# Shaping a minibinder for a bacterial DNA methyltransferase involved in repair

A binder to this site must cover nonpolar side chains on helices and loops while accommodating the charged groups and exposed backbone among them. The target is a bacterial methylated-DNA--[protein]-cysteine S-methyltransferase, and the binder has 64 residues, with two helices and three strands. Every structure and binding outcome described here is computed, not measured.

Target sequence: MRKKRISNDNLDKCLTSSISQIREYFTNQRKTFNIKLEMPMPPFYGKVLKEVRNIPYGEVRSYKDIACKVGSPNAYRATATANAKNMIPIIIPCHRVIGKNGDLGGYGGGLKIKKYLLKMEGVI

Starting binder: MSWKEAAKAILNIAFKKAKEQGLTRVEYRSSDGDLRFKAEKSKDRREYSQKEVLERAKKIIEES

Modelled complex:
Amino acid sequence: MRKKRISNDNLDKCLTSSISQIREYFTNQRKTFNIKLEMPMPPFYGKVLKEVRNIPYGEVRSYKDIACKVGSPNAYRATATANAKNMIPIIIPCHRVIGKNGDLGGYGGGLKIKKYLLKMEGVI
Amino acid sequence: MSWKEAAKAILNIAFKKAKEQGLTRVEYRSSDGDLRFKAEKSKDRREYSQKEVLERAKKIIEES
Repeated sequence: MRKKRISNDNLDKCLTSSISQIREYFTNQRKTFNIKLEMPMPPFYGKVLKEVRNIPYGEVRSYKDIACKVGSPNAYRATATANAKNMIPIIIPCHRVIGKNGDLGGYGGGLKIKKYLLKMEGVI
Repeated sequence: MSWKEAAKAILNIAFKKAKEQGLTRVEYRSSDGDLRFKAEKSKDRREYSQKEVLERAKKIIEES
């Protein structure tokens, strides 16, 4: 009993709150999130994902755009790798980073889900 | 696709990526109300297995 966390019910409360926001996003009631979820990342990846987090709902940026923003304008391949390492999809909107015009690039869950998210947001 | 199906797909992606990066634990920090993906290197009571968190999240989705 004491080995289990005192906050066991608080974990479920946190999950319930987060899932409610996710539901609102998928039902077009929410465009931004207030969810505190962290992941350890190498410093460069952290910089990239911080900029990706700032891409507004319904907008996209290129890998080059993000690379420029983090001060490494020639590092577009490394930027794409960092974006692909994102463990917090939709909250950090890695689906909003694309290649040159019309080229969706990759997505960790496959292009089907990336297209779904972009269509839902009105991008394509 | 229903919101439940989409939400579960997103959760599976998140946890798969965390596992691929060696992050098989989730820490809940009550002071901040935060969750954190972590590597398996500590027996901290505030940590949960990735599988347990995913199962709880999916149950909450289904009951919503």

Each variant is made from, and compared with, the current lead, initially the starting binder. Residues belong to the binder unless assigned to the target.

## Variant 1: V26E

V26, in the first strand, has no steady target contact. V26E sends predicted binding far below that of the current lead. The variant cannot be placed on the target with confidence, so contacts offer no explanation; the new charge may disturb the binder's own fold.

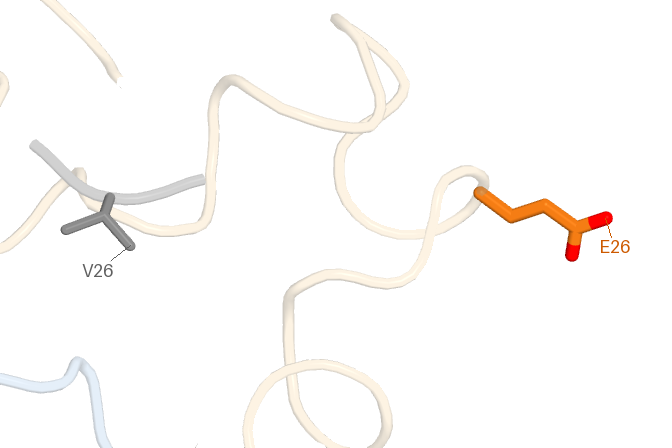
V26E is laid onto the earlier pose, with the old side chain gray and the new one orange; target residues, blue in close-ups, are too distant to appear. Each close-up shows one of several predicted models, with close polar atoms joined by dashes; a bond that most other predictions lack is treated as absent in the text.

## Variant 2: E47I

E47, in the third strand, makes no lasting contact with the target. Introducing E47I decreases predicted affinity. Isoleucine finds no steady partner either, and although R56 now meets target N8, the contacts do not explain the decline.

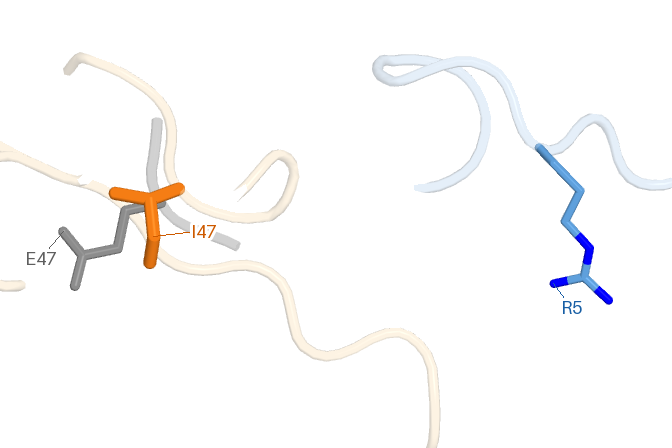
E47I is shown with target R5.

## Variant 3: L35H

L35, in the second strand, rests against target C14 and forms backbone hydrogen bonds with target K36 and E38. With L35H, modelled binding is greatly weakened. Histidine still reaches target C14, but those hydrogen bonds disappear and the binder shifts. A polar ring probably fits poorly where leucine helps hold two strands together.

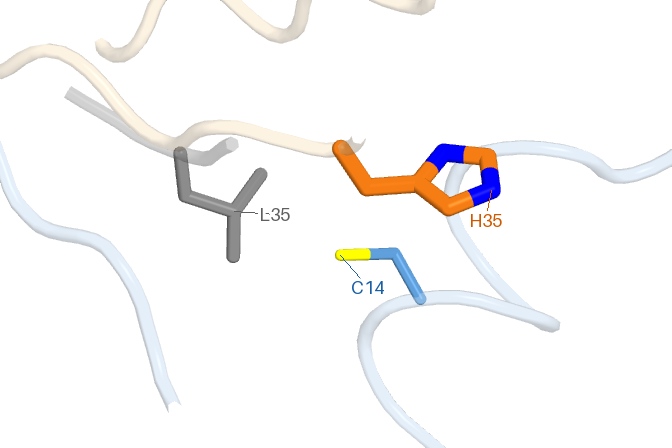
L35H is shown with target C14, the old binder laid onto the new pose.

## Variant 4: A14S and I61A

A14 in the first helix contacts target P89, and I61 in the second contacts target I19. As a result of A14S and I61A, predicted affinity falls sharply. Serine trades its predecessor's contact for a hydrogen bond to the backbone of target M87, while A61 only grazes target I19. Lost nonpolar packing may outweigh the new bond, though neither mutation is tested alone.

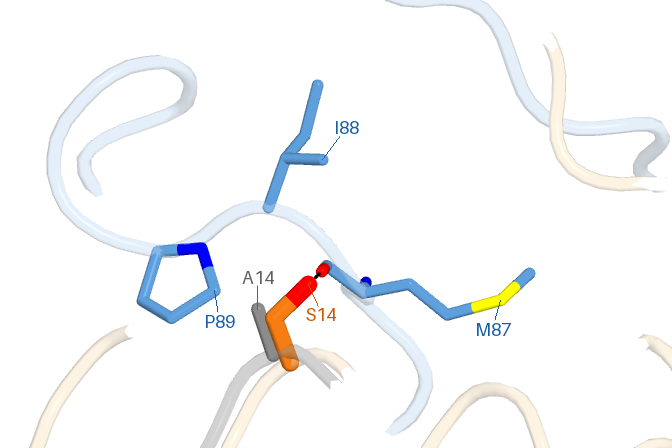
A14S is shown with target M87, I88 and P89.

## Variant 5: F37T

F37, in the second strand, lies against target L37 and M87 and pairs its backbone with target E38. F37T takes computed binding far down. Threonine holds no steady contact, the binder moves, and L35 loses its backbone bond to target K36. The large nonpolar ring seems to support strand pairing beyond its own position.

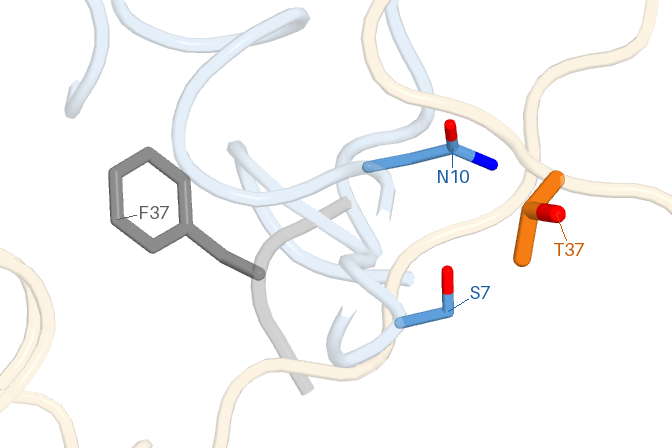
F37T is shown with target S7 and N10, the old binder laid onto the new pose.

## Variant 6: M1I

M1, at the binder's tip, touches target I113 and Y116. Introducing M1I leaves predicted affinity essentially unchanged, and the current lead stays. Isoleucine keeps only target Y116, and the first helix sheds some packing, suggesting that this end of the interface tolerates small adjustments.

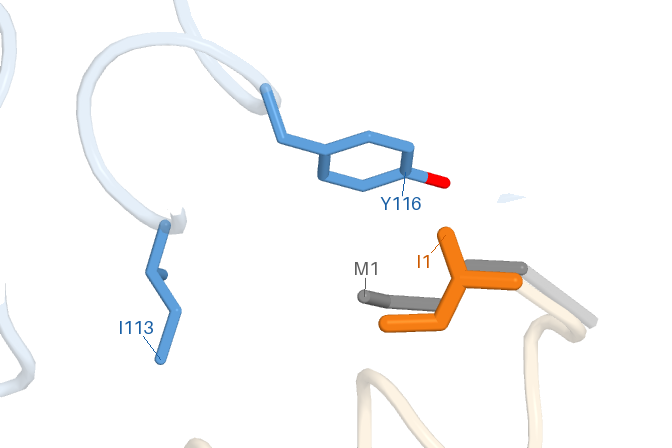
M1I is shown with target I113 and Y116.

## Variant 7: L35R and R46D

L35 contacts target C14 and pairs with the target strand, whereas loop residue R46 has no steady partner. With L35R and R46D, modelled binding is much weaker. D46 reaches target R5 in a shifted pose, but R35 loses all of leucine's contacts. As with histidine, a polar replacement for L35 is a likely cause, although R46D may contribute.

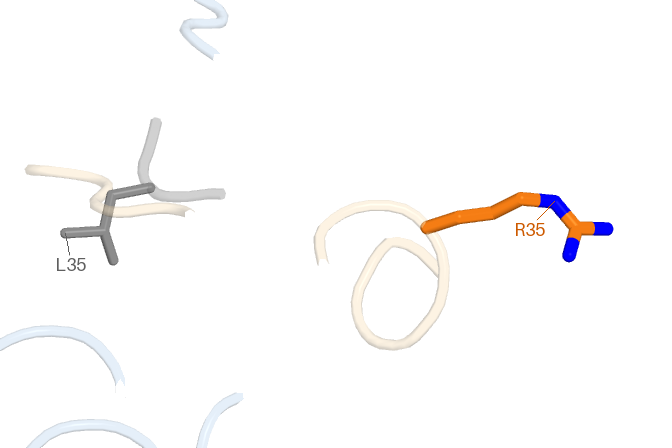
L35R is shown with the old binder laid onto the new pose and no target residue near enough to draw.

## Variant 8: I10V and K59R

I10, in the first helix, sits against target P89 and I90; K59, in the second, has no regular target contact. After I10V and K59R, predicted affinity holds, and neither is kept. Valine retains both partners and adds target I113, while arginine just brushes target D12. A slightly smaller branched side chain appears adequate at position 10.

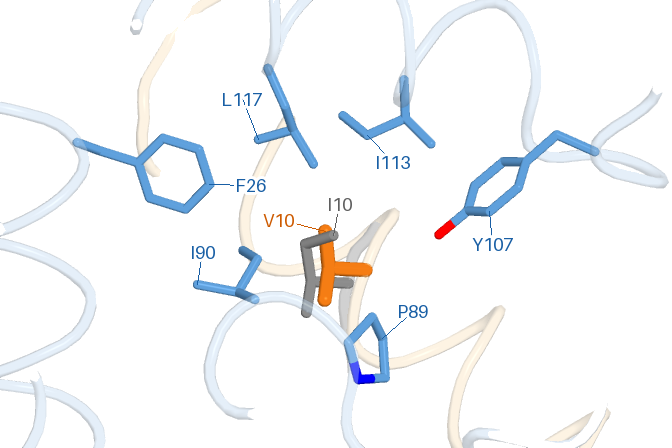
I10V is shown with target F26, P89, I90, Y107, I113 and L117.

## Variant 9: R36T

R36, in the second strand, forms a salt bridge with target E38. R36T puts predicted binding far below the current lead's. Threonine touches target K36 and E38 but cannot form the bridge, and the binder shifts so that the backbone of F37 bonds to target K36. The charge pair may help keep the strands aligned.

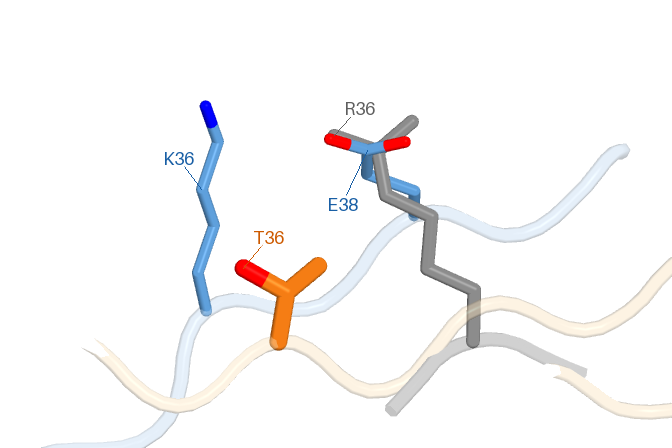
R36T is shown with target K36 and E38, the old binder laid onto the new pose.

## Variant 10: A14Q and R56Y

A14 touches target P89, while R56, in the second helix, contacts target L11 and forms a salt bridge with target D12. Introducing A14Q and R56Y greatly decreases expected affinity. Glutamine only skims target M87 and P89, and tyrosine lies on target L15 and I19, leaving no bridge. Crowding at position 14, the lost charge pair, or both could be responsible.

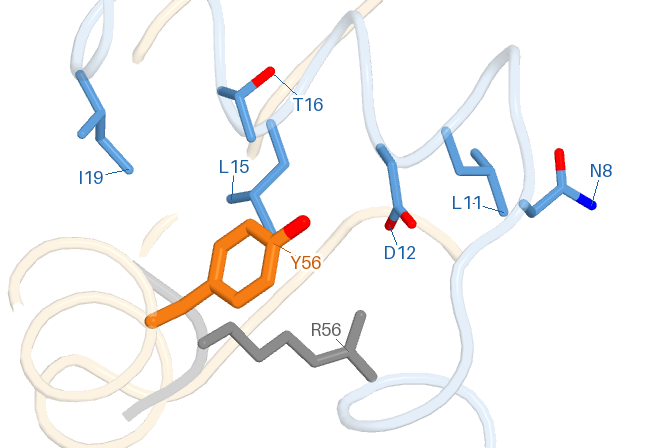
R56Y is shown with target N8, L11, D12, L15, T16 and I19.

## Variant 11: V26E and D34W

V26 has no steady target partner; D34, in the second strand, touches target K36 and lies near the like charge of target E38. With V26E and D34W, computed binding is severely weakened. In a shifted pose, W34 meets target I22 and I91 and makes a backbone hydrogen bond to target S18. V26E is already damaging alone, so the effect of tryptophan remains uncertain.

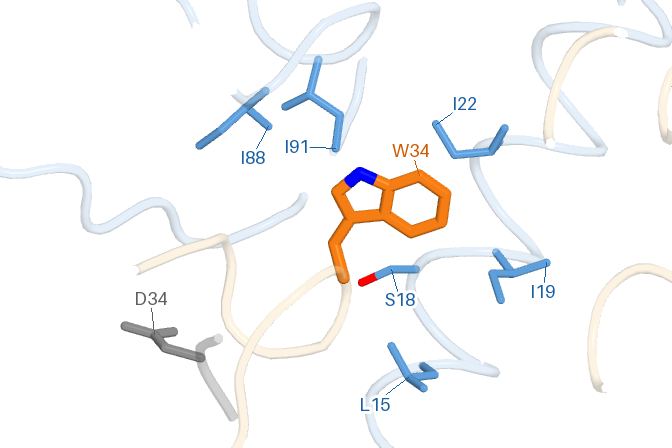
D34W is shown with target L15, S18, I19, I22, I88 and I91, the old binder laid onto the new pose.

## Variant 12: Y28H and Y48F

Y28, in the first strand, lies against target N10 and C14, and Y48, in the third, against target L11. As a result of Y28H and Y48F, predicted affinity increases, and this variant becomes the current lead.

Both new rings keep the same partners, so the contacts alone do not explain the gain. The smaller histidine may fit better beside polar target N10, while phenylalanine, lacking a hydroxyl, may better suit nonpolar target L11. Neither mutation can be credited separately.

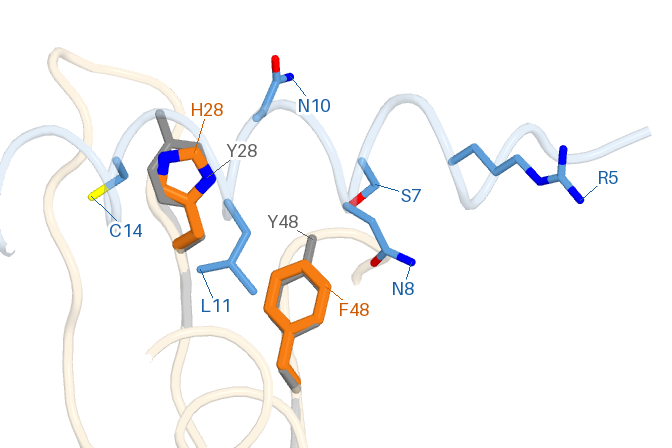
Y28H and Y48F are shown with target R5, S7, N8, N10, L11 and C14.

## Variant 13: K16R

K16, in the first helix, has no persistent target contact. K16R leaves predicted binding flat and is not carried forward. Arginine adds a hydrogen bond to the backbone of target G108, but such a bond may do little more than replace one to water.

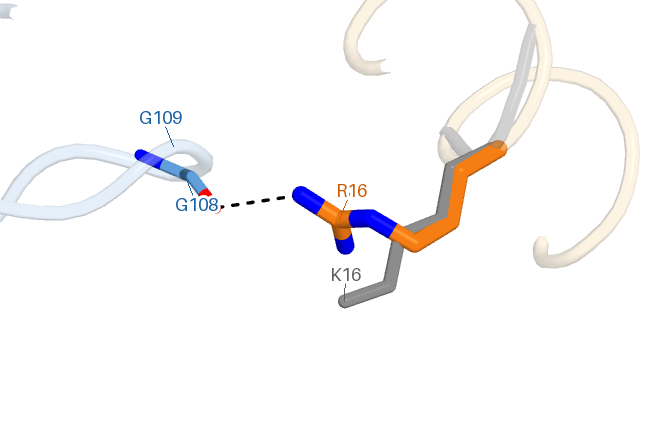
K16R is shown with target G108 and G109.

## Variant 14: L23N and R56E

Loop residue L23 covers target P40 and M87; R56 touches target N8 and L11 and pairs with target D12. Introducing L23N and R56E sharply decreases modelled affinity. Asparagine keeps leucine's neighbours but offers them a polar amide, and glutamate puts a negative charge beside target D12. Repulsion in place of attraction is a plausible cause, though both mutations may contribute.

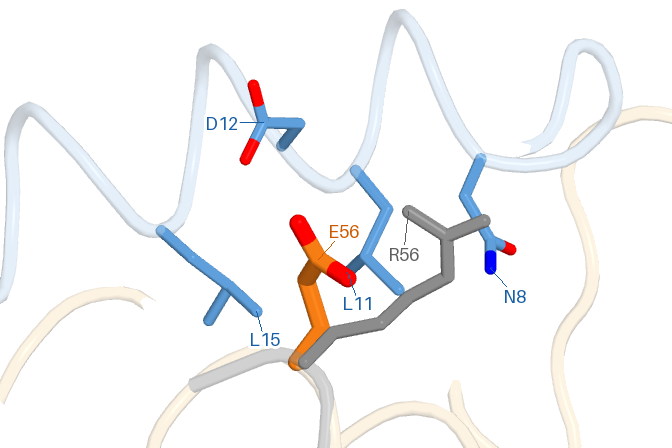
R56E is shown with target N8, L11, D12 and L15.

## Variant 15: D32G and D34V

Loop residue D32 has no steady partner, and D34 sits against target K36, near acidic target E38. With D32G and D34V, computed binding is about unchanged, and the current lead stays. Valine contacts both target residues without the like-charge pairing, and glycine grazes target K36. Any benefit may be small, or offset by a more flexible loop.

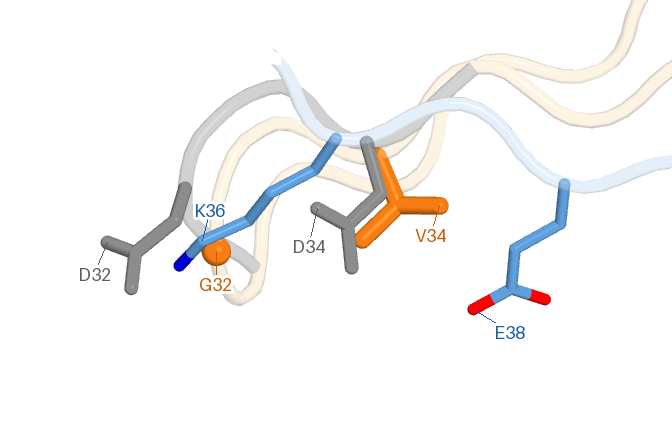
D34V and D32G are shown with target K36 and E38.

## Variant 16: D34T

D34, still beside target K36 and E38, now changes alone. As a result of D34T, predicted affinity increases, and the mutation joins Y28H and Y48F in the current lead.

Threonine contacts both target residues, and L35 takes over from F37 in touching target L37. Removing repulsion with a branched residue suited to strands probably helps. Valine shares those features, however, so the difference from the preceding variant may lie in threonine's hydroxyl or in keeping D32.

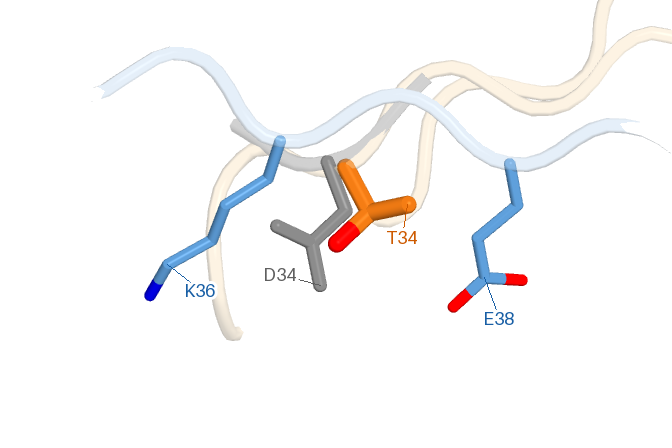
D34T is shown with target K36 and E38.

## Variant 17: T34Y and L35K

T34 touches target K36 and E38, while L35 bonds to their backbone and rests on target C14 and L37. T34Y and L35K drive predicted binding far down. The binder shifts, and both new residues make only glancing contact with target I35 and K36. Strand pairing again disappears with a polar residue at position 35, though the bulky tyrosine may share responsibility.

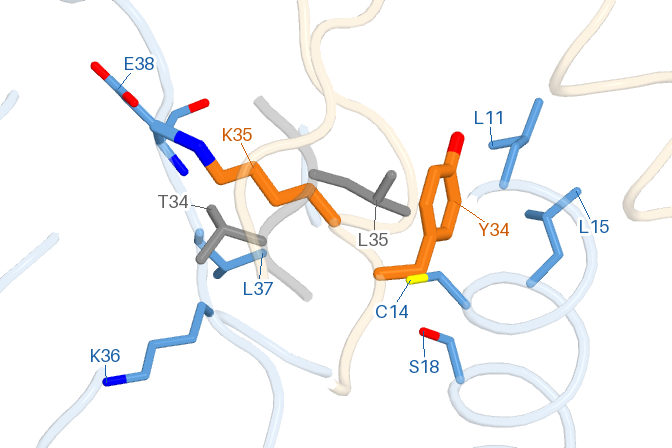
L35K and T34Y are shown with target L11, C14, L15, S18, K36, L37 and E38, the old binder laid onto the new pose.

## Variant 18: R36I and R46K

R36 pairs with the charge of target E38, and R46 has no lasting target contact. Introducing R36I and R46K decreases expected affinity. Isoleucine still touches target E38 but forms no salt bridge, and lysine just reaches target I6. The result agrees with R36T in suggesting that the charge matters, although it does not isolate R36I.

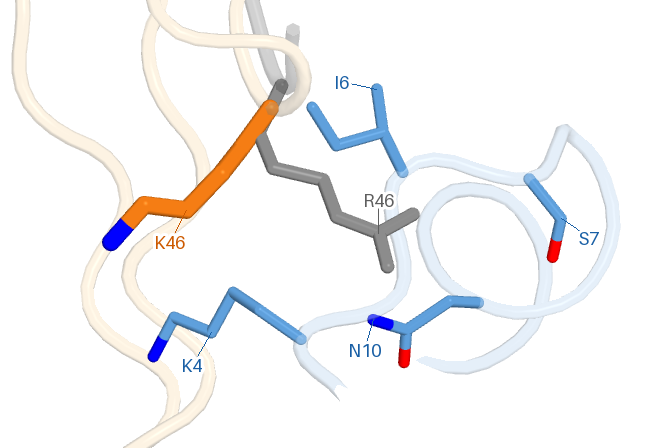
R46K is shown with target K4, I6, S7 and N10.

## Variant 19: Q21N

Q21, in the first helix, contacts target K85 and M87 and hydrogen-bonds to the backbone of the former. With Q21N, modelled binding is roughly unchanged, and the mutation is not kept. The shorter asparagine retains only target M87, suggesting that the hydrogen bond contributes little.

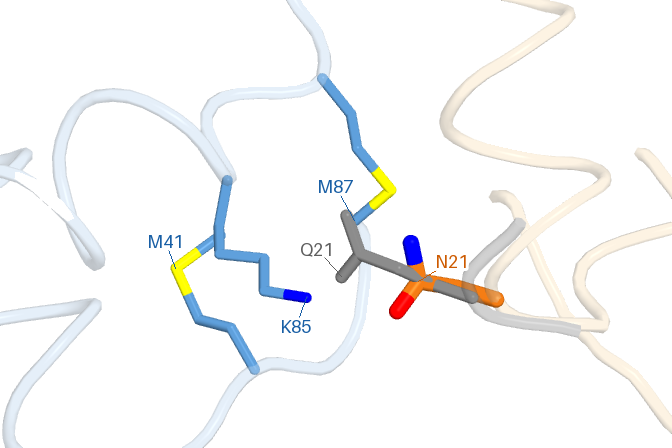
Q21N is shown with target M41, K85 and M87.

## The resulting design and what the target favors

Variant 16, carrying Y28H, D34T and Y48F, is the best design overall. Its predicted binding is far better than the starting binder's, and its interface is modelled with confidence.

Final binder: MSWKEAAKAILNIAFKKAKEQGLTRVEHRSSDGTLRFKAEKSKDRREFSQKEVLERAKKIIEES

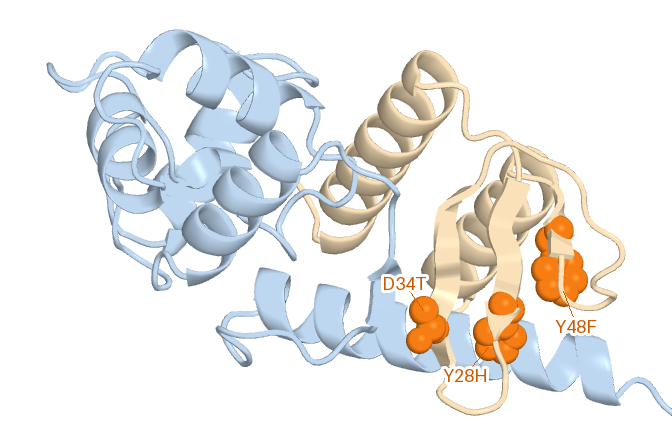
The final complex shows the target in pale blue, the binder in pale orange, and the side chains changed by Y28H, D34T and Y48F as orange spheres.

The predictions favor a second strand that pairs its backbone with target K36 and E38. Along it, they prefer neutral threonine to aspartate at position 34, and favor nonpolar leucine at 35, positive arginine at 36 and a large nonpolar ring at 37. In the final model, R29 also forms a salt bridge with target E38.

Against the target's helical surface, they favor H28 and F48 together, with R56 opposite target D12. W3, I60 and I61 cover target I19, while I10, a small A14 and L23 supply nonpolar contact around target P89, M87 and P40. Support for these positions is less direct, coming from paired mutations or modelled contacts alone.

Conservative changes at positions 1, 10, 16 and 21 appear tolerated. The predictions disfavor polar or charged residues at 35, threonine at 37, loss of positive charge at 36 and probably 56, and the mutations V26E and E47I, even though neither of those last positions holds a steady contact with the target.